Antibody mutations at the surface of a DsrE family protein

The surface covered by this antibody Fv, on a DsrE family protein from a Xanthomonadales bacterium, was made of strands, loops and parts of the neighboring helices. It mixed acidic side chains with hydrophobic patches and a few basic and amide groups. All structures and binding outcomes described here came from computation, not experiment.

Target sequence: MKALIFVTENHLSANVQWQYDRVMALLSYDYDVSLVFMNEGVSQLQSKMWNILGLMEVNQVYVFESGNELNTRLEYEVITISEIKELIAQVDIVI

Starting antibody: VH: DVQLQESGPSLVKPSQTLSLTCSVTGDSFTSNFVSWIRKFPGNRLEYMGFVSYFGSTFYNPSLKSRISITRDTSKNQYYLDLNSVTTEDTATYYCANRGLSYWGQGTLVTVSA VL: DIVLTQSPATLSVTPGNSVSLSCRASQSIEIDLHWYQQKSHESPRLLIKYASILVSGIPSRFSGSGSGTDFTLSINSVETEDFGMYFCQQSYNKQRTFGGGTKLEIK

Predicted complex (target, then binder):
């Protein structure tokens, strides 16, 4: 099963822990997971909270239309809206 | 599971372009990112670069403008082109996934007049 | 640039004895250090990822430790199939640098 997760909220948001736990649960069920960071969600990458993804070999990390290099240890690829649509077409679920 | 296999010529003349293909099989996001690595005589490994799913690349600065790594998504194939080769480019060439946990069998390329 | 220095260059051991192989990074790479084995005429095989995580299917006599700049691969009770080259490799940055290797050979 392939899942695409959109991460849009600031790392200080009340919903962040719930989304994190949900992603970890999907990974525990052997889902192929891709994450797209956008809007205020980019702060979650810089907060280091997702660094565990590297240990889990979750390598499909994307950032929507960021012009600036981000301070993060995770490798990411900057993508456009057309590339997001392409990802959506490849996955079984979008969250 | 991901499987990778290198193919291409085993002999290339100096000043020509070395062109190799990596054929990838597997139904996983891990098949969407390919690295190229080479092993010189004397057992030295060099990471050459990668291409990502949407075509982002990284090239080892030591190879600069000589290297090009591209992909054909319809064939699930990845390509290495190394221009203007010399005898110092004689090596075994490998393709691998992003985490370098799955490797092809390697192909020896000799650069000789 | 991150440089990985492996020592010793060659390590001779009698089967049944234990050994440790060293990899030193020129700057901190945290735990982003991986170990590979390469036997003659084979592709590299990942043994240890992220300094200490044993890869599935690798014998438990292999273990890894370290963080920052100093890393160790340990082989408890070396077996004859363990002889060959060992490489460390960093994933801290995109250069994904390899160490120069340690040759493990029969004494």
């Amino acid at each position: 099963m392939k899942a695409l997760i959109f991460v849009t909220e600031n790392h200080l948001s009340a919903n962040v822990q719930w989304q994190y736990d949900r992603v970890m649960a999907l990974l525990s069920y052997d889902y192929d997971v891709s994450l797209v960071f956008m809007n205020e969600g980019v702060s979650q990458l810089q907060s280091k909270m997702w660094n565990i993804l590297g240990l889990m070999e979750v390598n499909q990390v994307y950032v929507f239309e960021s012009g600036n290099e981000l301070n993060t240890r995770l490798e990411y690829e900057v993508i456009t809206i057309s590339e997001i649509k392409e990802l959506i077409a490849q996955v079984d679920i979008v969250i | 599971d991901v499987q990778l296999q290198e193919s291409g010529p085993s002999l290339v003349k100096p000043s020509q372009t070395l062109s190799l293909t990596c054929s990838v099989t597997g139904d996983s996001f891990t098949s969407n990112f390919v690295s190229w690595i080479r092993k010189f005589p004397g057992n030295r490994l060099e990471y050459m670069g990668f291409v990502s799913y949407f075509g982002s690349t990284f090239y080892n600065p030591s190879l600069k403008s000589r290297i090009s790594i591209t992909r054909d998504t319809s064939k699930n194939q990845y390509y290495l082109d190394l221009n203007s080769v010399t005898t110092e480019d004689t090596a075994t060439y490998y393709c691998a996934n992003r985490g370098l946990s799955y490797w092809g069998q390697g192909t020896l390329v000799t650069v000789s007049a | 640039d991150i440089v990985l220095t492996q020592s010793p260059a060659t390590l001779s051991v009698t089967p049944g004895n234990s050994v440790s192989l060293s990899c030193r990074a020129s700057q901190s790479i945290e735990i982003d250090l991986h170990w590979y084995q390469q036997k003659s005429h084979e592709s590299p095989r990942l043994l240890i990822k992220y300094a200490s995580i044993l890869v599935s299917g690798i014998p438990s006599r292999f273990s890894g430790s370290g963080s920052g700049t100093d890393f160790t691969l340990s082989i408890n009770s070396v077996e004859t199939e363990d002889f060959g080259m060992y490489f460390c490799q960093q994933s801290y940055n995109k250069q994904r640098t390899f160490g120069g290797g340690t040759k493990l050979e029969i004494k």

HC and LC mark the antibody's heavy and light chains, each numbered sequentially. At the start, the HC loops reached from target Lys2 across Tyr62 and Glu77 to the helix bearing Leu87, while the LC met target Leu55, Glu57, Arg73 and Glu75. Each variant was made from, and compared with, the best design so far, called the baseline.

The first variant changed HC serine 101 to lysine and LC isoleucine 53 to tyrosine. The old residues only grazed target Glu57 and Leu55, respectively. The variant scored level with the baseline and was not kept. The lysine formed a salt bridge with Glu57 and the tyrosine rested against Leu55, but HC Phe29 lost a backbone hydrogen bond to target Gln60, which may have offset these gains.

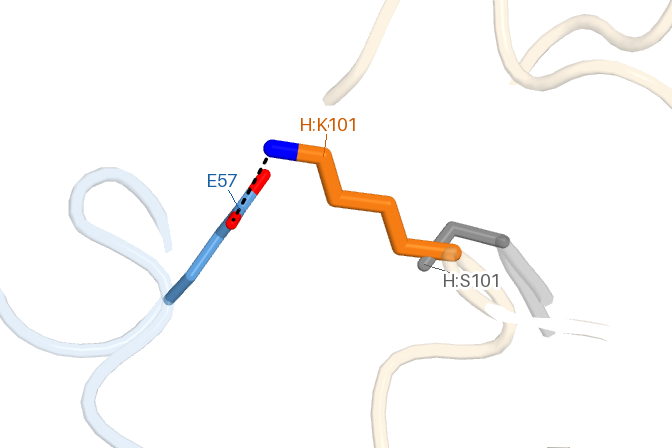
HC serine 101 to lysine beside target Glu57, with the old side chain in gray, the new one in orange and the target in blue. Throughout, dashed lines are the polar contacts of just the one model drawn; the discussion ignores those that don't recur across predictions.

Next came HC serine 52 to asparagine with LC tyrosine 92 to arginine. The serine had hydrogen-bonded to target Glu77, and the tyrosine had lain against target Arg73 and hydrogen-bonded to it. By the model, this variant was far less likely to bind, and it was dropped. No reliable complex emerged. Asparagine may have fitted poorly beside Glu77, and arginine may have repelled Arg73.

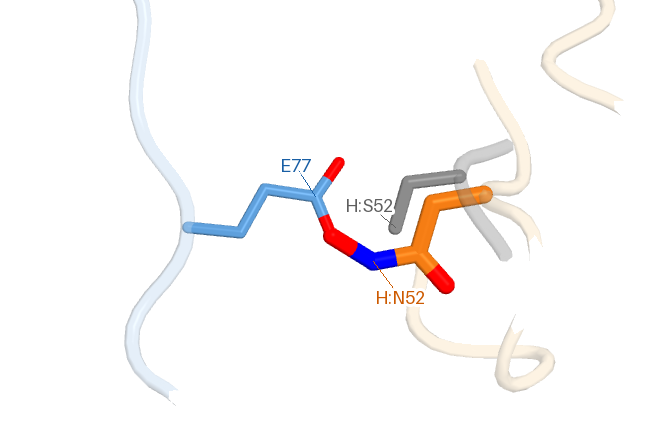
HC serine 52 to asparagine, with target Glu77.

HC serine 52 to glutamate and HC tyrosine 53 to threonine replaced the hydrogen-bond partners of target Glu77 and Gln90, respectively. The pair scored below the baseline and was set aside. The antibody could not be placed with confidence; putting one carboxylate beside another and removing an aromatic ring were both plausible causes.

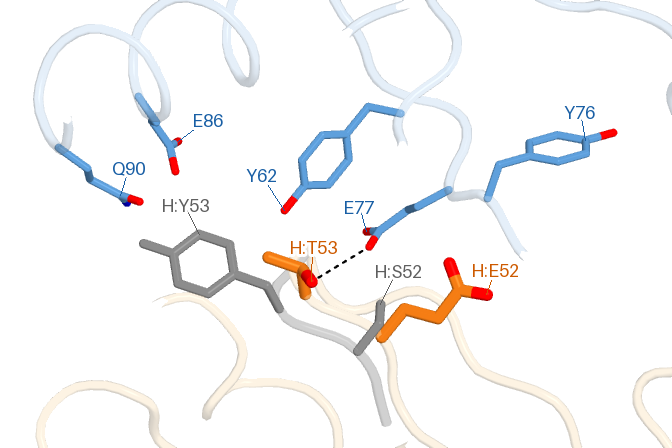
HC serine 52 to glutamate and tyrosine 53 to threonine, with target Tyr62, Glu77 and Gln90.

HC tyrosine 53 to isoleucine changed only the partner of target Gln90. This mutation was computed to be unfavorable, so tyrosine stayed. The binding geometry was uncertain, but the result suggested that a branched aliphatic group could not stand in for the large, flat ring.

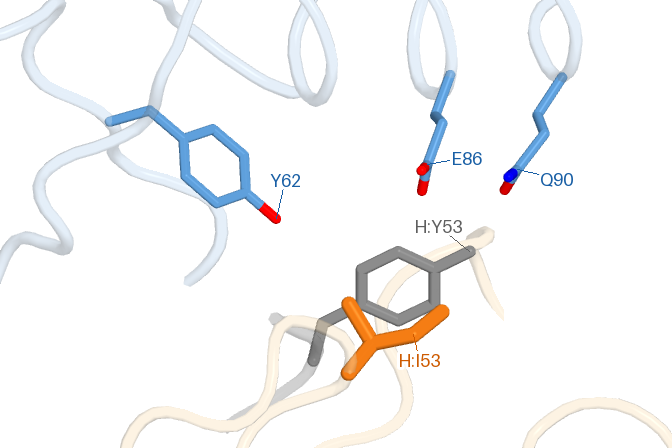
HC tyrosine 53 to isoleucine, with target Tyr62, Glu86 and Gln90.

HC serine 52 to threonine and LC tyrosine 92 to phenylalanine revisited the residues hydrogen-bonded to target Glu77 and Arg73. The modelled interface improved, and both mutations entered the baseline. Threonine kept the bond to Glu77 and added packing against it, while phenylalanine stayed against Arg73 without a hydrogen bond. Threonine's extra methyl group may have filled a small gap, although neither mutation was tested alone.

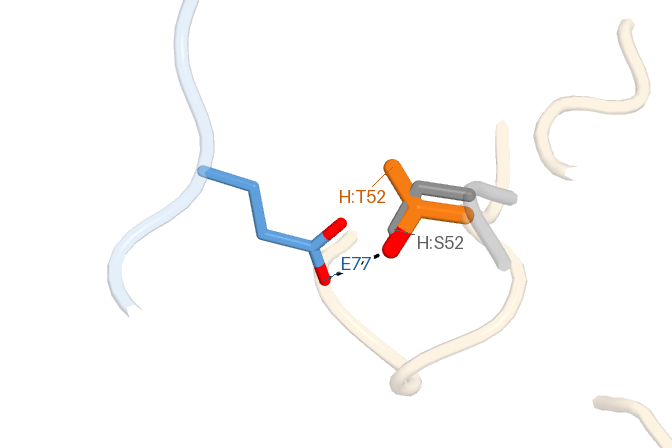
HC serine 52 to threonine, with target Glu77.

HC threonine 52 to alanine was paired with LC arginine 96 to leucine. The threonine had hydrogen-bonded to target Glu77, and the arginine had formed a salt bridge with target Glu75. The modelled interaction was essentially unchanged, and the baseline stood. Both bonds disappeared, but alanine still touched Glu77, which gained hydrogen bonds from the backbone of HC residues 54 to 56. These may have compensated.

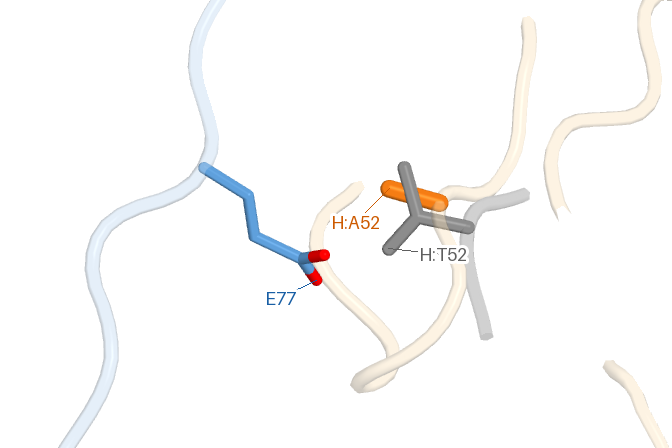
HC threonine 52 to alanine, with target Glu77.

Another variant combined HC threonine 30 to leucine with HC serine 56 to arginine. The threonine had only brushed target Asp32 and Gln60, whereas the serine had hydrogen-bonded to target Glu77. The modelled interaction got stronger, and both were carried forward. Leucine settled against target Leu87. Arginine formed salt bridges with target Glu77 and Glu83 and a hydrogen bond to the backbone of target Val78. Its length and charge probably suited this acidic patch, though leucine's packing may also have contributed.

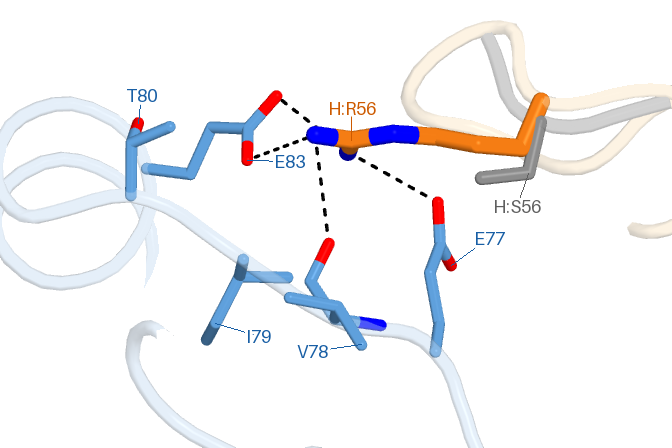
HC serine 56 to arginine, with target Glu77, Val78 and Glu83.

HC leucine 30 to threonine and LC arginine 96 to tyrosine altered the contact with target Leu87 and the salt bridge to target Glu75. The modelled interface deteriorated, and neither was kept. Threonine made only glancing contacts, and tyrosine made no lasting ones. Because the same salt bridge had been lost earlier without net cost, the missing leucine or the tyrosine's bulk seemed the likelier cause.

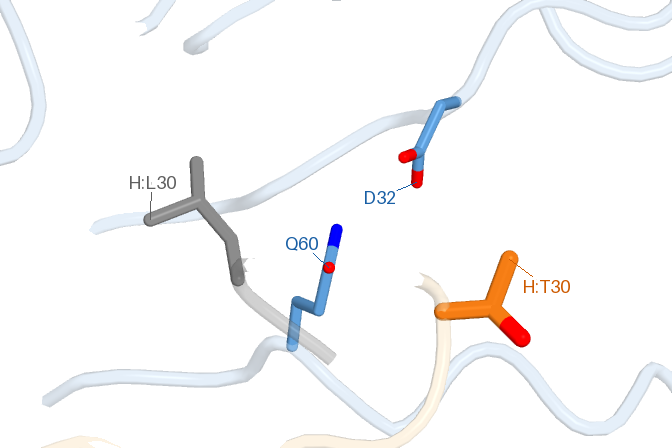
HC leucine 30 to threonine near target Asp32 and Gln60, with the old antibody overlaid on the new pose.

HC tyrosine 53 to histidine came with HC arginine 56 to tyrosine. In this baseline Tyr53 hydrogen-bonded to target Glu86, and Arg56 bridged target Glu77 and Glu83. The variant scored far below the baseline and was discarded. It gave no dependable pose. Losing the positive charge at the acidic patch was a plausible cause, but could not be separated from shrinking the ring at HC 53.

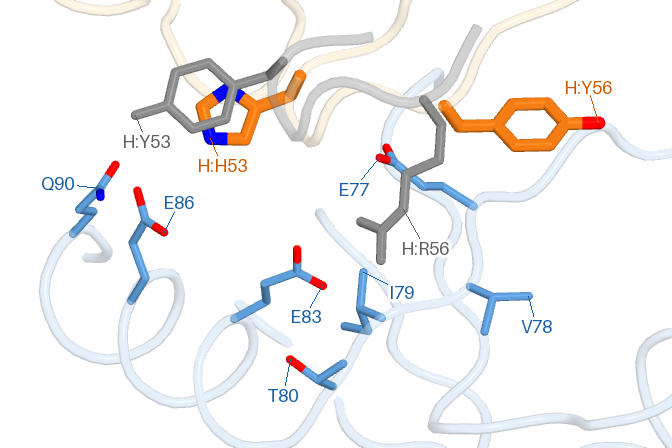
HC tyrosine 53 to histidine and arginine 56 to tyrosine, with target Glu77, Glu83, Glu86 and Gln90.

HC valine 34 to threonine changed a residue with no consistent target contact. The modelled interface improved greatly, making this the new baseline. Threonine did not engage the target either, but nearby HC Ser31 and the backbone of HC Asn32 gained hydrogen bonds to target Asn59. Meanwhile, HC Tyr53 lost its bond to target Glu86, and HC Arg98 its bond to the Asn59 backbone. The effect was probably indirect, through a shift in the first HC loop, although the contacts did not explain its size.

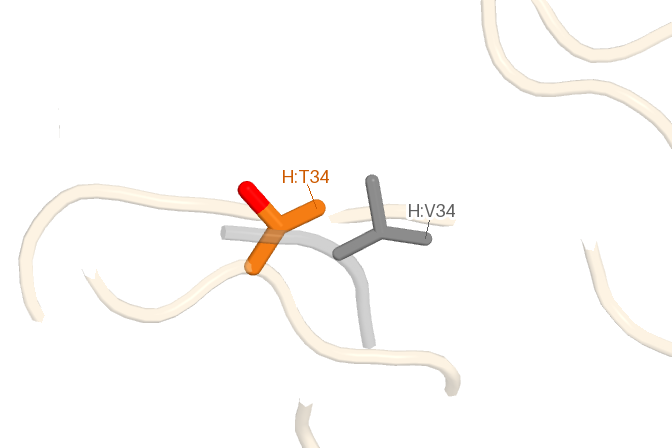
HC valine 34 to threonine, with no target residue near enough to draw.

HC serine 28 to aspartate and HC serine 101 to threonine followed. Ser28 had hydrogen-bonded to target Asp32, and Ser101 had sat against target Glu57. The combination was less likely to bind, by the model, and was not adopted. Aspartate held no contact, threonine only skimmed Glu57, and HC Ser31 lost its bond to target Asn59. Repulsion between the aspartates may have disturbed the loop.

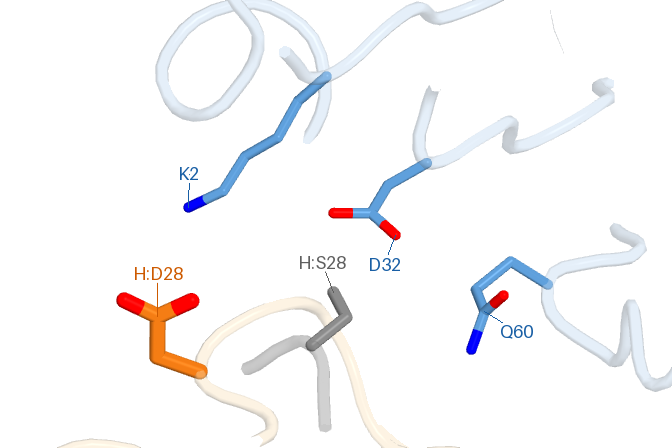
HC serine 28 to aspartate, with target Lys2, Asp32 and Gln60.

HC serine 28 to asparagine exchanged the hydroxyl bonded to target Asp32 for a neutral amide. The modelled interaction got weaker, so serine remained. Asparagine made only faint contact, and the bonds from HC Ser31 to target Asn59 and from HC Asn32 to target Glu77 were lost. Side-chain fit therefore seemed to matter even without charge repulsion.

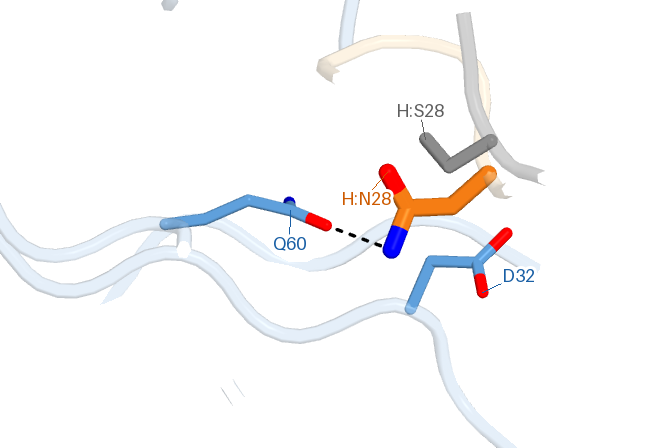
HC serine 28 to asparagine, with target Asp32 and Gln60.

HC serine 28 to isoleucine replaced the same partner of target Asp32 with a branched hydrocarbon. This was computed to be strongly unfavorable and was rejected. Isoleucine scarcely reached Asp32, and HC Ser31 and Asn32 lost hydrogen bonds to the target, although HC Arg98 gained a salt bridge with target Glu75. Nonpolar bulk beside a carboxylate probably displaced the loop.

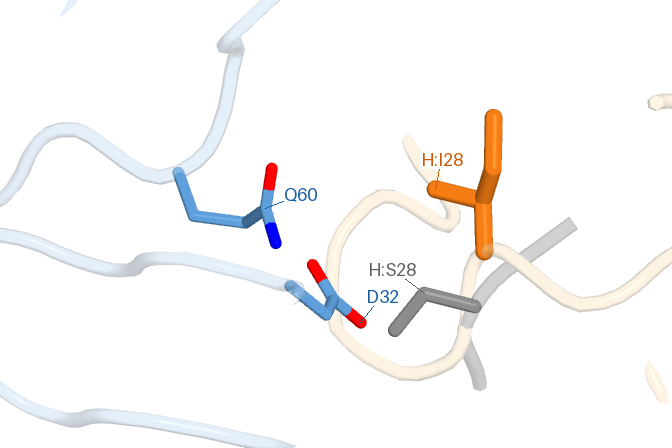
HC serine 28 to isoleucine, with target Asp32 and Gln60.

HC threonine 52 to asparagine changed a residue that both touched and hydrogen-bonded to target Glu77. The variant scored far below the baseline, and threonine was retained. No trustworthy pose was found. Since serine, threonine and alanine had been accommodated, while variants with asparagine or glutamate had not, the position probably had room only for a small side chain.

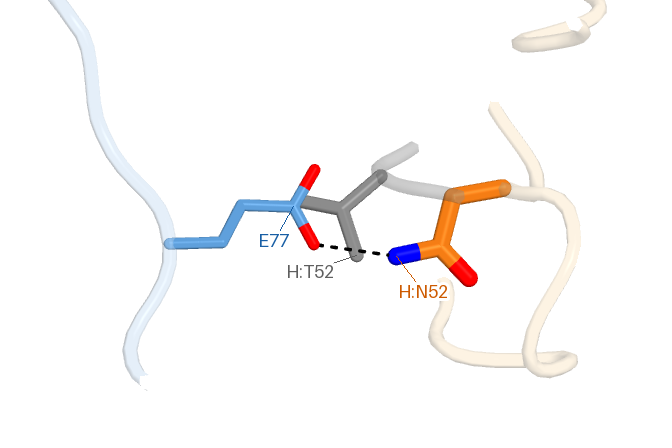
HC threonine 52 to asparagine, with target Glu77.

HC serine 28 to glycine was combined with LC glutamate 30 to glutamine. The serine had bonded to target Asp32, and the glutamate had formed a salt bridge with target Arg73. The modelled interface deteriorated, leaving the baseline in place. Glycine made no stable contact, HC Ser31 again lost its bond to target Asn59, and glutamine offered Arg73 only a hydrogen bond. Either mutation could have been responsible.

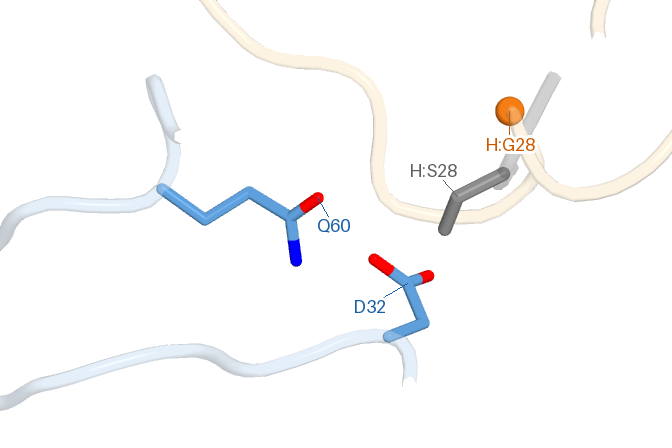
HC serine 28 to glycine, with target Asp32 and Gln60.

HC leucine 30 to isoleucine came with LC aspartate 32 to arginine. The leucine by then lay against target Lys2 and Gln90, and the aspartate formed a salt bridge with target Arg73. The modelled interaction became much weaker, and neither was kept. Isoleucine only brushed target Gln60 and Gln90, and the new arginine sat close to Arg73. Charge repulsion was a likely cause, perhaps compounded by poorer packing at HC 30.

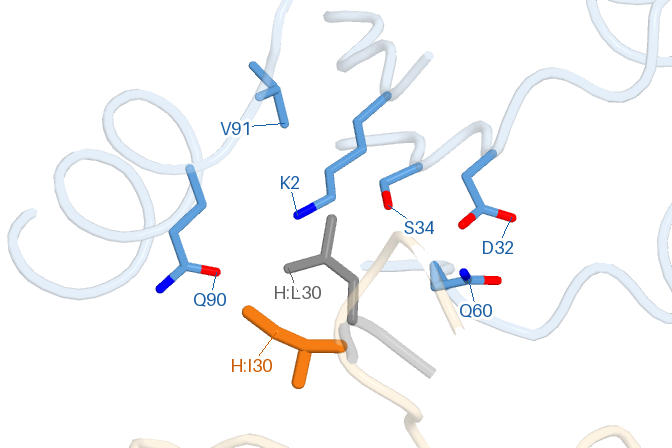
HC leucine 30 to isoleucine, with target Lys2, Gln60 and Gln90.

The best design overall carried HC threonine 30 to leucine, valine 34 to threonine, serine 52 to threonine and serine 56 to arginine, plus LC tyrosine 92 to phenylalanine. It scored far above the starting antibody, and its interface was predicted with confidence.

Final antibody: VH: DVQLQESGPSLVKPSQTLSLTCSVTGDSFLSNFTSWIRKFPGNRLEYMGFVTYFGRTFYNPSLKSRISITRDTSKNQYYLDLNSVTTEDTATYYCANRGLSYWGQGTLVTVSA VL: DIVLTQSPATLSVTPGNSVSLSCRASQSIEIDLHWYQQKSHESPRLLIKYASILVSGIPSRFSGSGSGTDFTLSINSVETEDFGMYFCQQSFNKQRTFGGGTKLEIK

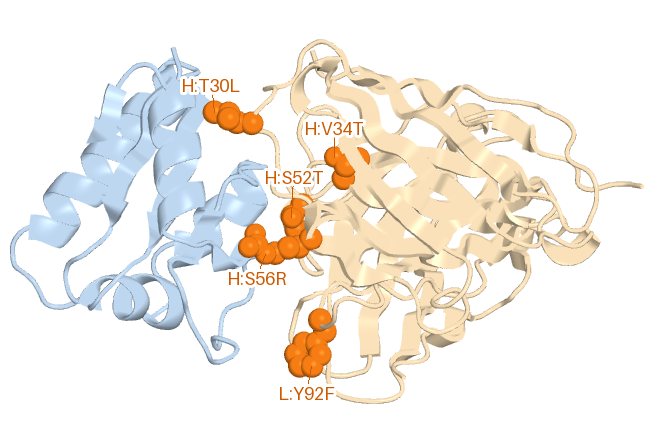
The final complex, with the target in pale blue, the antibody in pale orange and the mutated side chains as orange spheres.

Around target Glu77, the predictions favored a small residue at HC 52, with threonine in the best design, and arginine at HC 56 reaching Glu77 and Glu83. Beside them, HC Tyr53 and the never-varied Phe54 laid aromatic rings on the patch formed by target Tyr62, Ile79 and Leu87. In the first HC loop, the predictions favored serine at 28 for target Asp32, leucine at 30 for packing, and threonine at 34, which appeared to help HC Ser31 and Asn32 engage target Asn59. Target Arg73 was best matched by acidic residues at LC 30 and 32, although these were changed only alongside other mutations.

The predictions argued against longer side chains at HC 52, replacing HC Ser28 or Tyr53, and placing like charges near target Asp32, Arg73 or Glu77. Added contacts at target Leu55 and Glu57 brought no computed gain.